The starting design is a 126-residue nanobody modelled against a polymerase nucleotidyl transferase domain-containing protein.

Target: MSTVRVTYFDKEAVHRALQEYVHALVERHPELEEVVLFGSLVTGTPVPGSDVDLLLILRESDRPFLERIARFLPSRFPVDVDVFPYTRAEIERMTADRNWLVCSALRTGRTLFRRSA

Starting binder: QVQLVETGGGLVQPGGSLRLSCTASGFAIFEKGMNWVRQAPGKGLEWLSGIIKGSGETYYADSVKGRFTISRDNAKNTLYLQMNSLQPDDTAVYFCAKGGIGALLYGGRGLRFRYWGQGTQVTVSS

Co-folded model of the target and the binder:
């Protein structure tokens, strides 16, 4: 399969793909409680080569972190996607430790999905 | 204009060490996930190690854990792979790649790295 080099950032295509992807994740993963978009799509000006950064907040998980990533990554997406699937307990611990990635995502990110209680 | 250039490969005897470098341009490596992958002769791509954007947590494939160490120097915009205790089956072309660290865990299904270098050859032989 040939790879198409993108010379500009197509915001509409990415937004549409993101909506579909989040919808699919929510249906497939009942443990998924929140999806937070962060990084350059929220805080900066996207350019060619920009990725989608998603913090995925899970109620719980018995899987190692790398295995979670593999299960959440989309098989096809118009730009690179980077997912960070952490449990609530891990988020709490990482926040207490002032982990840059988690703190940045929670401070500046935009919530795309939050599960109703 | 993302560019990644790997250097530091060469011929080394079993048990030896090498340090690979990957100099990036067109983006800041602090802001991206960065990875090392390799391709042995006649084989598919194998993910070796990755470092998470920003916070810099590192992960390793079981085949290299304890022997290889990924690191970065944000000021030089350079990613490193320190390889110790090299064996003949480590012989491969080594590439650095920009992207999320899980991109190749599914065995090359829809290769997810859009940006990677030309690679540097490592040969381990007595």
């Amino acid at each position: 399969m040939s790879t198409v080099r993108v010379t500009y950032f197509d915001k509409e295509a990415v937004h549409r793909a993101l909506q579909e992807y989040v919808h699919a994740l929510v249906e497939r993963h009942p443990e998924l409680e929140e999806v937070v978009l962060f990084g350059s799509l929220v805080t900066g000006t996207p350019v060619p080569g920009s990725d989608v950064d998603l913090l995925l907040i899970l109620r719980e998980s018995d899987r190692p972190f790398l295995e979670r990533i593999a299960r959440f990554l989309p098989s096809r997406f118009p730009v690179d996607v980077d997912v960070f699937p952490y449990t609530r307990a891990e988020i709490e611990r990482m926040t207490a430790d002032r982990n840059w990635l988690v703190c940045s995502a929670l401070r500046t990110g935009r919530t795309l999905f939050r599960r109703s209680a | 204009q993302v560019q990644l250039v790997e250097t530091g490969g060469g011929l080394v005897q079993p048990g030896g060490s090498l340090r690979l470098s990957c100099t990036a341009s067109g983006f800041a490596i602090f802001e991206k996930g960065m990875n090392w992958v390799r391709q042995a002769p006649g084989k598919g791509l194998e993910w070796l190690s990755g470092i998470i954007k920003g916070s810099g947590e590192t992960y390793y494939a079981d085949s290299v854990k304890g022997r290889f160490t990924i690191s970065r120097d944000n000021a030089k915009n350079t990613l490193y792979l320190q390889m110790n205790s090299l064996q003949p089956d480590d012989t491969a072309v080594y590439f650095c790649a920009k992207g999320g660290i899980g991109a190749l865990l599914y065995g090359g299904r829809g290769l997810r790295f859009r940006y990677w270098g030309q690679g540097t050859q490592v040969t381990v032989s007595s």

In the binder's CDR2, I52, K53 and Y59 cover a hydrophobic surface formed by target F65, L66, F84 and L101, with K53 also salt-bridged to target D53. In CDR1, F30 rests on target W100, while CDR3 extends from the target helix bearing I69 and A70 to target D80. All structures and binding changes here are computed, and none has been checked by experiment.

Each round makes swaps in the baseline, the best design so far.

## Round 1

Say we engineer R114N into the binder. Gain, loss, or no real change in binding?

Prediction: A large loss. In CDR3, R114 forms a salt bridge with target D80 and hydrogen-bonds to the backbone of target F77 and P78. Short, neutral asparagine probably cannot replace these links, and no reliable binding pose emerges.

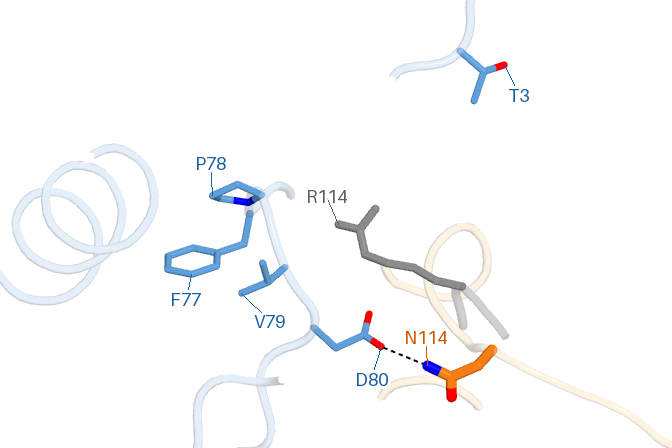
R114N beside target F77, P78, V79 and D80, with the old side chain gray, the new one orange and target residues blue. These views use one predicted model apiece and draw its polar contacts as dashes; only those that persist from model to model count as bonds in the text.

## Round 2

True or false: G33K/S55Y binds less tightly than the baseline.

Prediction: True, far less tightly. Binder G33 (CDR1) grazes target D82, and S55 (CDR2) skims target N99, W100 and L101. Bulkier residues may not fit, but the variant cannot be placed with confidence, and either swap could be responsible.

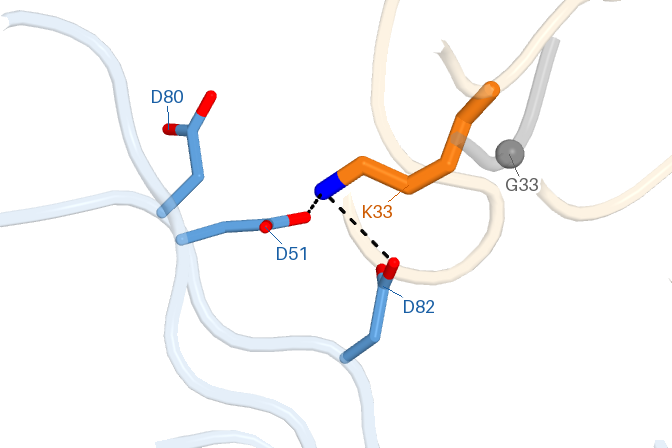
G33K near target D51, D80 and D82.

## Round 3

Should we worry that I29V might wreck binding?

Prediction: No, it seems to leave binding alone. Neither side chain at this CDR1 position steadily touches the target. Binder I101 loses its contact with target I69 at no apparent cost, and the baseline stands.

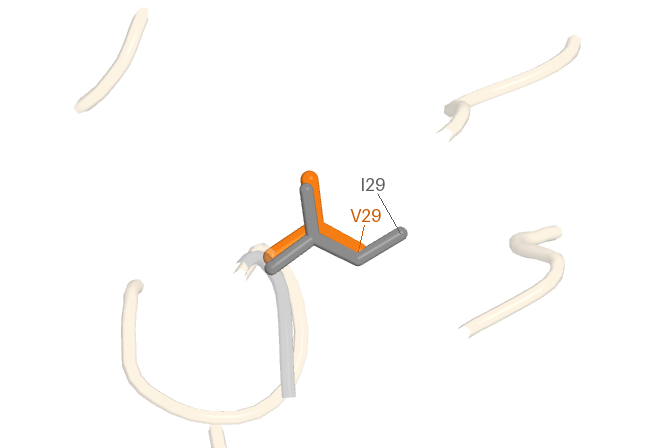
I29V, with no target residue close enough to draw.

## Round 4

What would you expect L104R to do to binding strength, if anything?

Prediction: Probably nothing. Neither leucine nor arginine makes a lasting target contact from this CDR3 position, although binder Y106 comes away from target A70. The starting design remains the baseline.

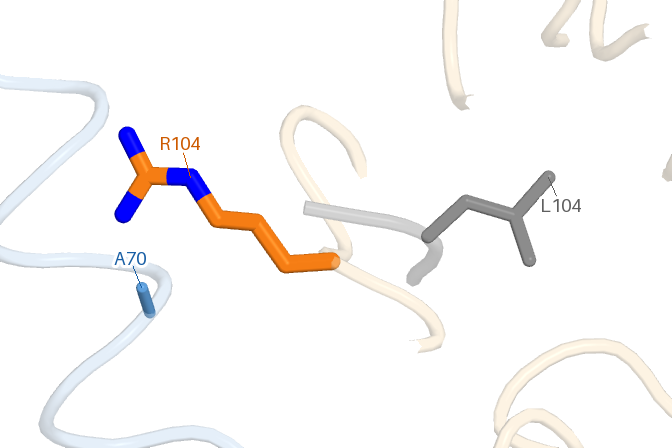
L104R near target A70.

## Round 5

Is G54L/L104R bad news for binding?

Prediction: No, binding strengthens. In CDR2, G54 only brushes target W100, whereas leucine nestles against target L101. Binder R104 still has no steady partner. Since L104R alone is neutral, the gain likely comes from L54 burying hydrophobic surface. Both swaps enter the baseline.

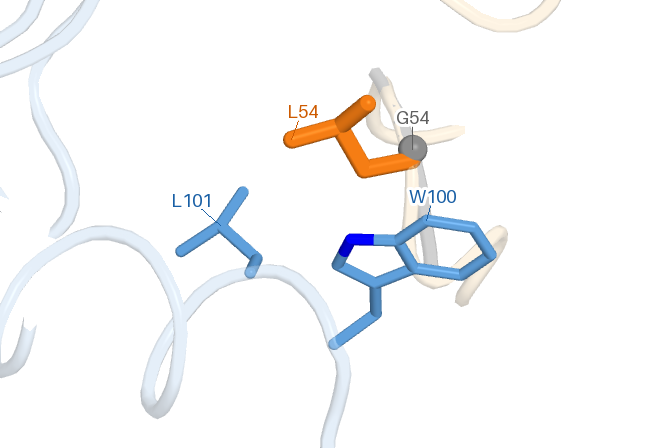
G54L beside target W100 and L101.

## Round 6

Does R109Q hurt binding?

Prediction: No, binding is essentially unchanged. In CDR3, R109 has no stable contact, while glutamine leans on target S75. Touching this small loop residue apparently adds little, and the swap is not kept.

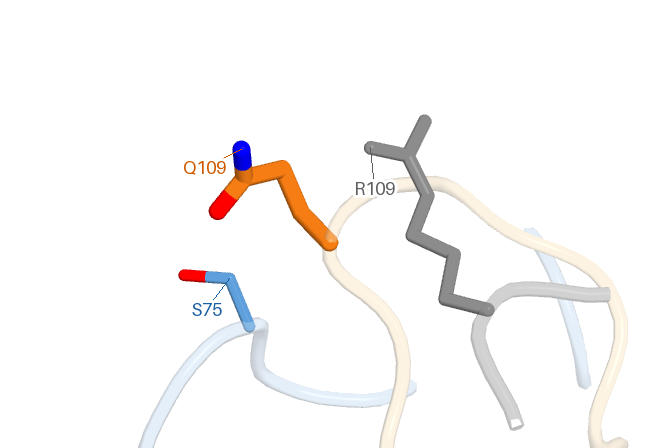
R109Q near target S75, with the old binder laid onto the new pose.

## Round 7

Suppose we introduce I52L/L105G. Gain, loss, or no real change?

Prediction: A loss. Binder L52 meets target F65 and F84 as isoleucine does, while L105G removes a light CDR3 contact with target L66. Binder G100 gains a backbone hydrogen bond to target D82. The contacts do not readily explain the drop, which may reflect altered side-chain shape or a floppier loop.

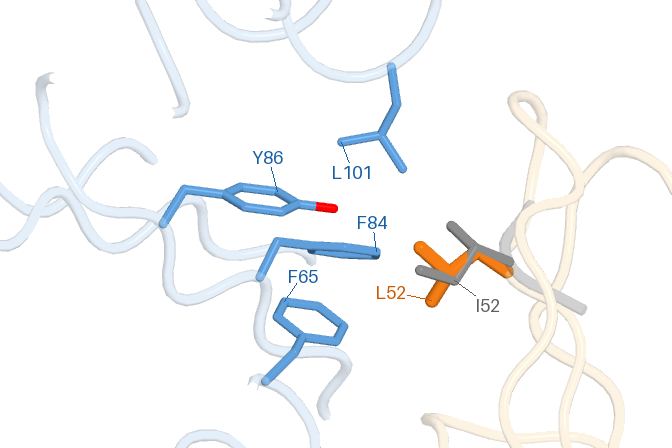
I52L among target F65, F84, Y86 and L101.

## Round 8

True or false: E57D/Y106N binds less tightly than the baseline.

Prediction: False; binding is roughly equal. In CDR2, the shorter D57 preserves the hydrogen bond to target N99. In CDR3, Y106 has no steady contact in this baseline, and asparagine hydrogen-bonds to the backbone of target A70. The pair brings no net benefit and is set aside.

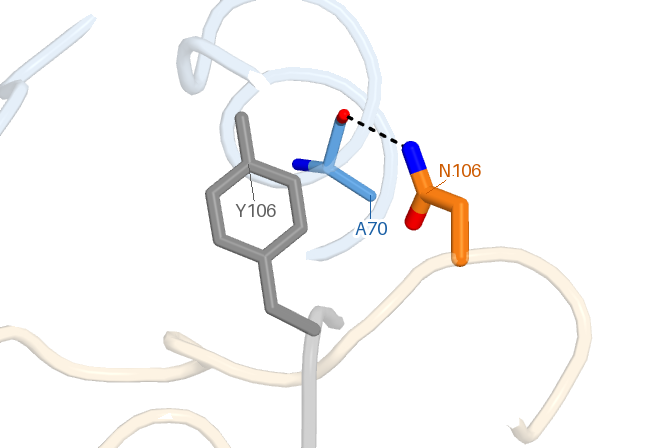
Y106N near target A70, with the old binder laid onto the new pose.

## Round 9

Is there reason to fear that K32H/R112G will spoil binding?

Prediction: No, it should enhance it. Binder K32 lightly touches target D51, and binder R112 grazes target L73 and D80. Neither replacement holds a contact, but the pose shifts: binder L54 reaches target W100, E57 hydrogen-bonds to target Y86, and R104 settles on target L66. Removing long, charged side chains may allow a better seating, though neither swap can be credited alone. Both join the baseline.

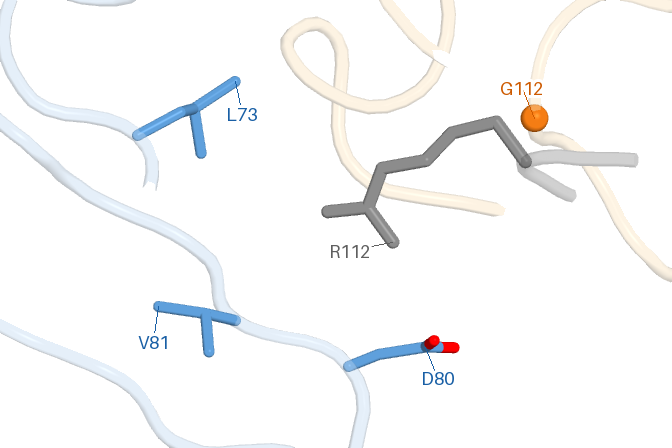
R112G near target L73, D80 and V81.

## Round 10

What effect, if any, would you expect from K53F/E57P?

Prediction: Probably much weaker binding. These CDR2 swaps remove the groups behind K53's salt bridge to target D53 and E57's hydrogen bond to target Y86. Proline may also distort the backbone. The variant finds no convincing pose.

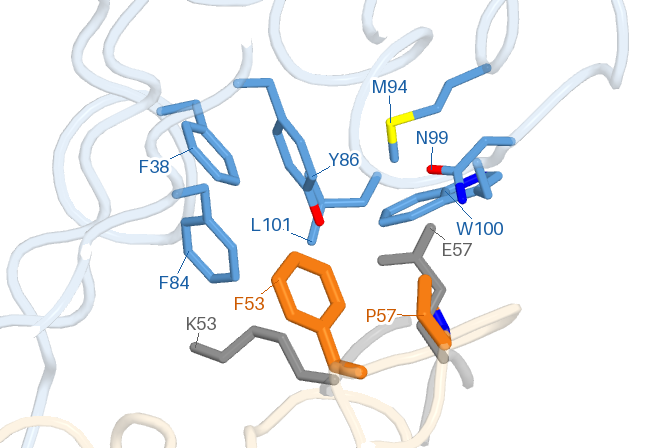
K53F/E57P near target F84, Y86, N99 and L101.

## Round 11

Does G100L spell trouble for binding?

Prediction: Yes, binding suffers. In CDR3, G100 scarcely meets target D82, while leucine presses on target I69, D82 and F84. The pose shifts, however, separating binder L54 from target L101 and R104 from target L66, and breaking binder Y106's hydrogen bond to the backbone of target P74. The added bulk seems to cost more than it earns.

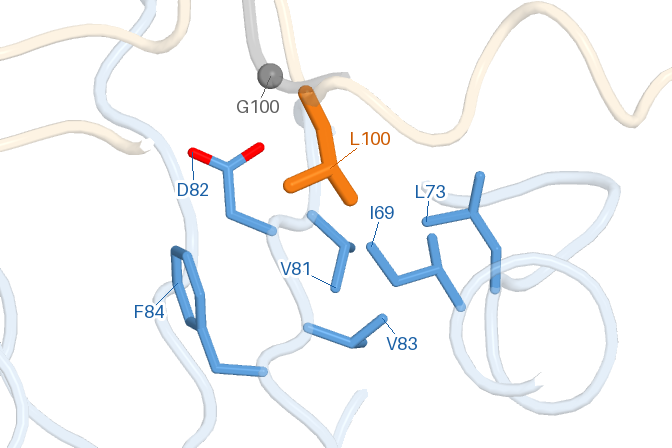
G100L among target I69, L73, D82 and F84.

## Round 12

Does E57F/R104F hurt binding?

Prediction: Yes, severely. Binder F57 trades the hydrogen bond to target Y86 for a glancing touch on target N99, and binder F104 lacks arginine's contact with target L66. In the shifted pose, binder Y115 meets target G49, but Y106 loses its bond to target P74. Neither ring finds a snug site, and their separate effects are unknown.

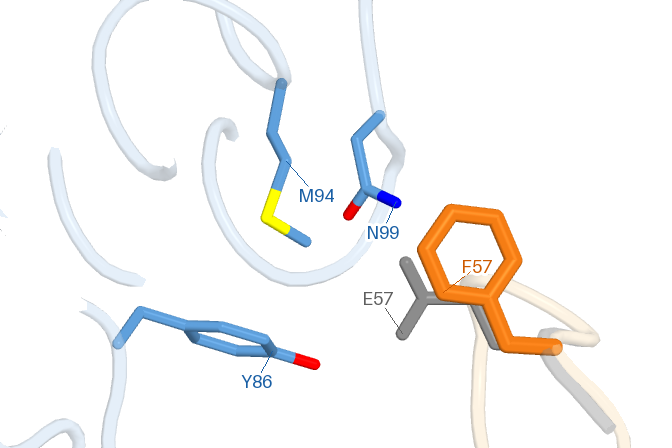
E57F near target Y86, M94 and N99.

## Round 13

Say we build in K53L. Gain, loss, or no real change?

Prediction: Probably a loss. Leucine keeps the contact with target F84 and adds target L101, but cannot form the salt bridge to target D53. The binder shifts, gaining contacts with target F38, G49 and D80, while its L54 leaves target W100 and its E57 releases target Y86. Lysine's charge may help hold CDR2 in place, and the baseline stands.

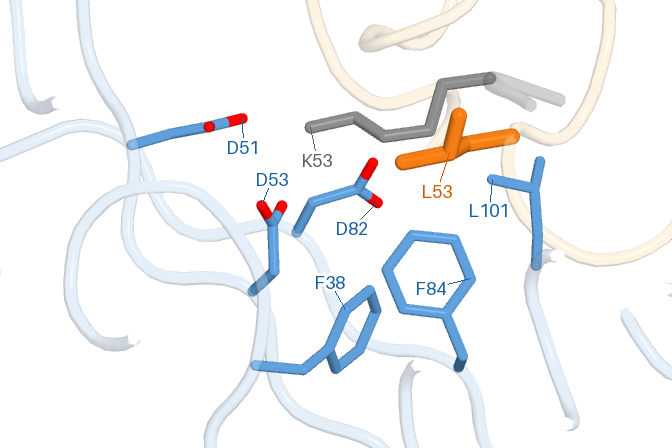
K53L among target F38, D53, F84 and L101.

## Round 14

True or false: G56D binds less tightly than the baseline.

Prediction: False; it binds more tightly. Neither residue steadily touches the target, but the CDR2 neighbours engage further. Binder L54 gains a backbone-to-backbone hydrogen bond with target L101, S55 hydrogen-bonds to target N99, and E57 lies against target Y86. Aspartate, less flexible than glycine, may favor a loop shape that suits this surface. It joins the baseline.

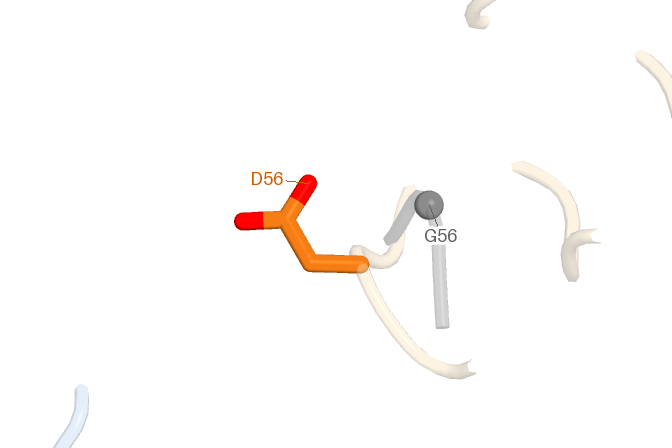
G56D, with no target residue close enough to draw.

## Round 15

Should we worry that I52D/L105K might wreck binding?

Prediction: Yes, binding is expected to worsen sharply. Binder I52 sits on target F84 and L105 on target A70. Placing charges against these nonpolar residues is probably costly, although the two effects cannot be separated. No dependable pose emerges.

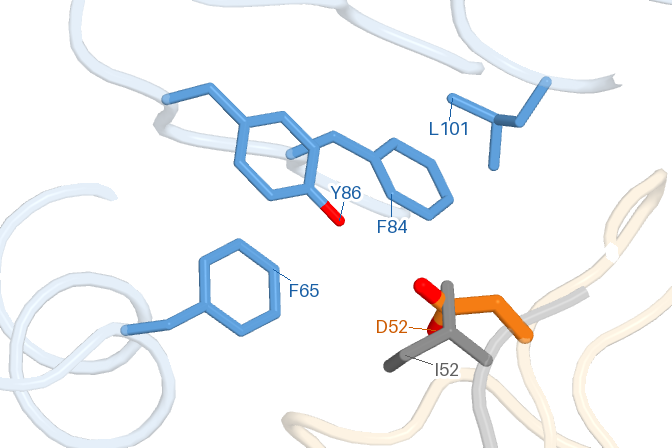
I52D among target F65, F84, Y86 and L101.

## Round 16

What would you expect G102M/Y115W to do to binding, if anything?

Prediction: Probably weaken it greatly. In CDR3, G102 skims target I69 and L73, while methionine brushes only the latter. Binder position 115 has no steady contact either way. Binder R104 parts from target L66 and Y106 from target L73, suggesting that extra bulk from one or both swaps disturbs the loop.

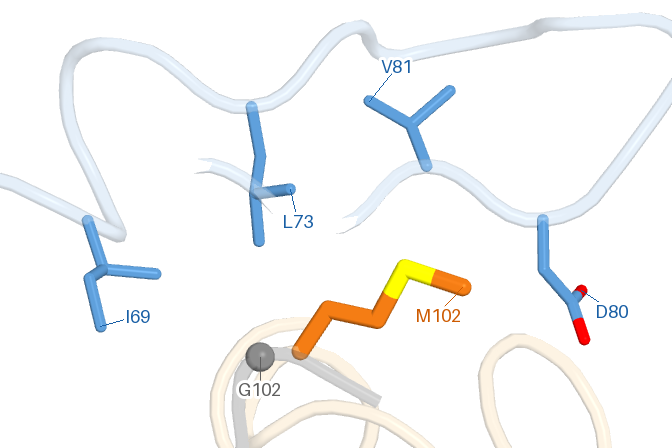
G102M near target I69, L73, D80 and V81.

## The resulting design

The best design carries K32H/G54L/G56D/L104R/R112G. It is predicted to bind far better than the start, with a confidently modelled interface.

Final binder: QVQLVETGGGLVQPGGSLRLSCTASGFAIFEHGMNWVRQAPGKGLEWLSGIIKLSDETYYADSVKGRFTISRDNAKNTLYLQMNSLQPDDTAVYFCAKGGIGARLYGGRGLGFRYWGQGTQVTVSS

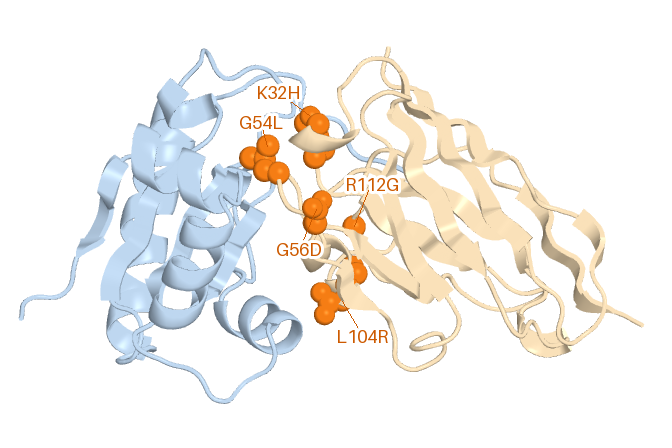
The whole final complex, with the target pale blue, the binder pale orange and side chains that differ from the start as orange spheres.

## What this target wants

The predictions favor hydrophobic packing flanked by polar anchors. Binder I52 covers target F84, F30 and L54 meet target W100, and L54 also reaches target L101. Binder W47, Y59, I101 and R104 gather around target L66, with L105 on target A70 and Y106 on target L73. The favored anchors are long, positive side chains at binder 114 and probably 53, facing target D80 and D53 respectively, and a hydrogen-bond acceptor at binder 57. Aspartate at binder 56 appears to help indirectly, as does the H32/G112 pair.

The predictions argue against removing those anchors or adding bulk at binder G100. Paired swaps also suggest avoiding charges at binder 52 and 105, and large side chains at binder 33, 55 and 102. A new contact seems worthwhile only when the rest of the interface stays seated.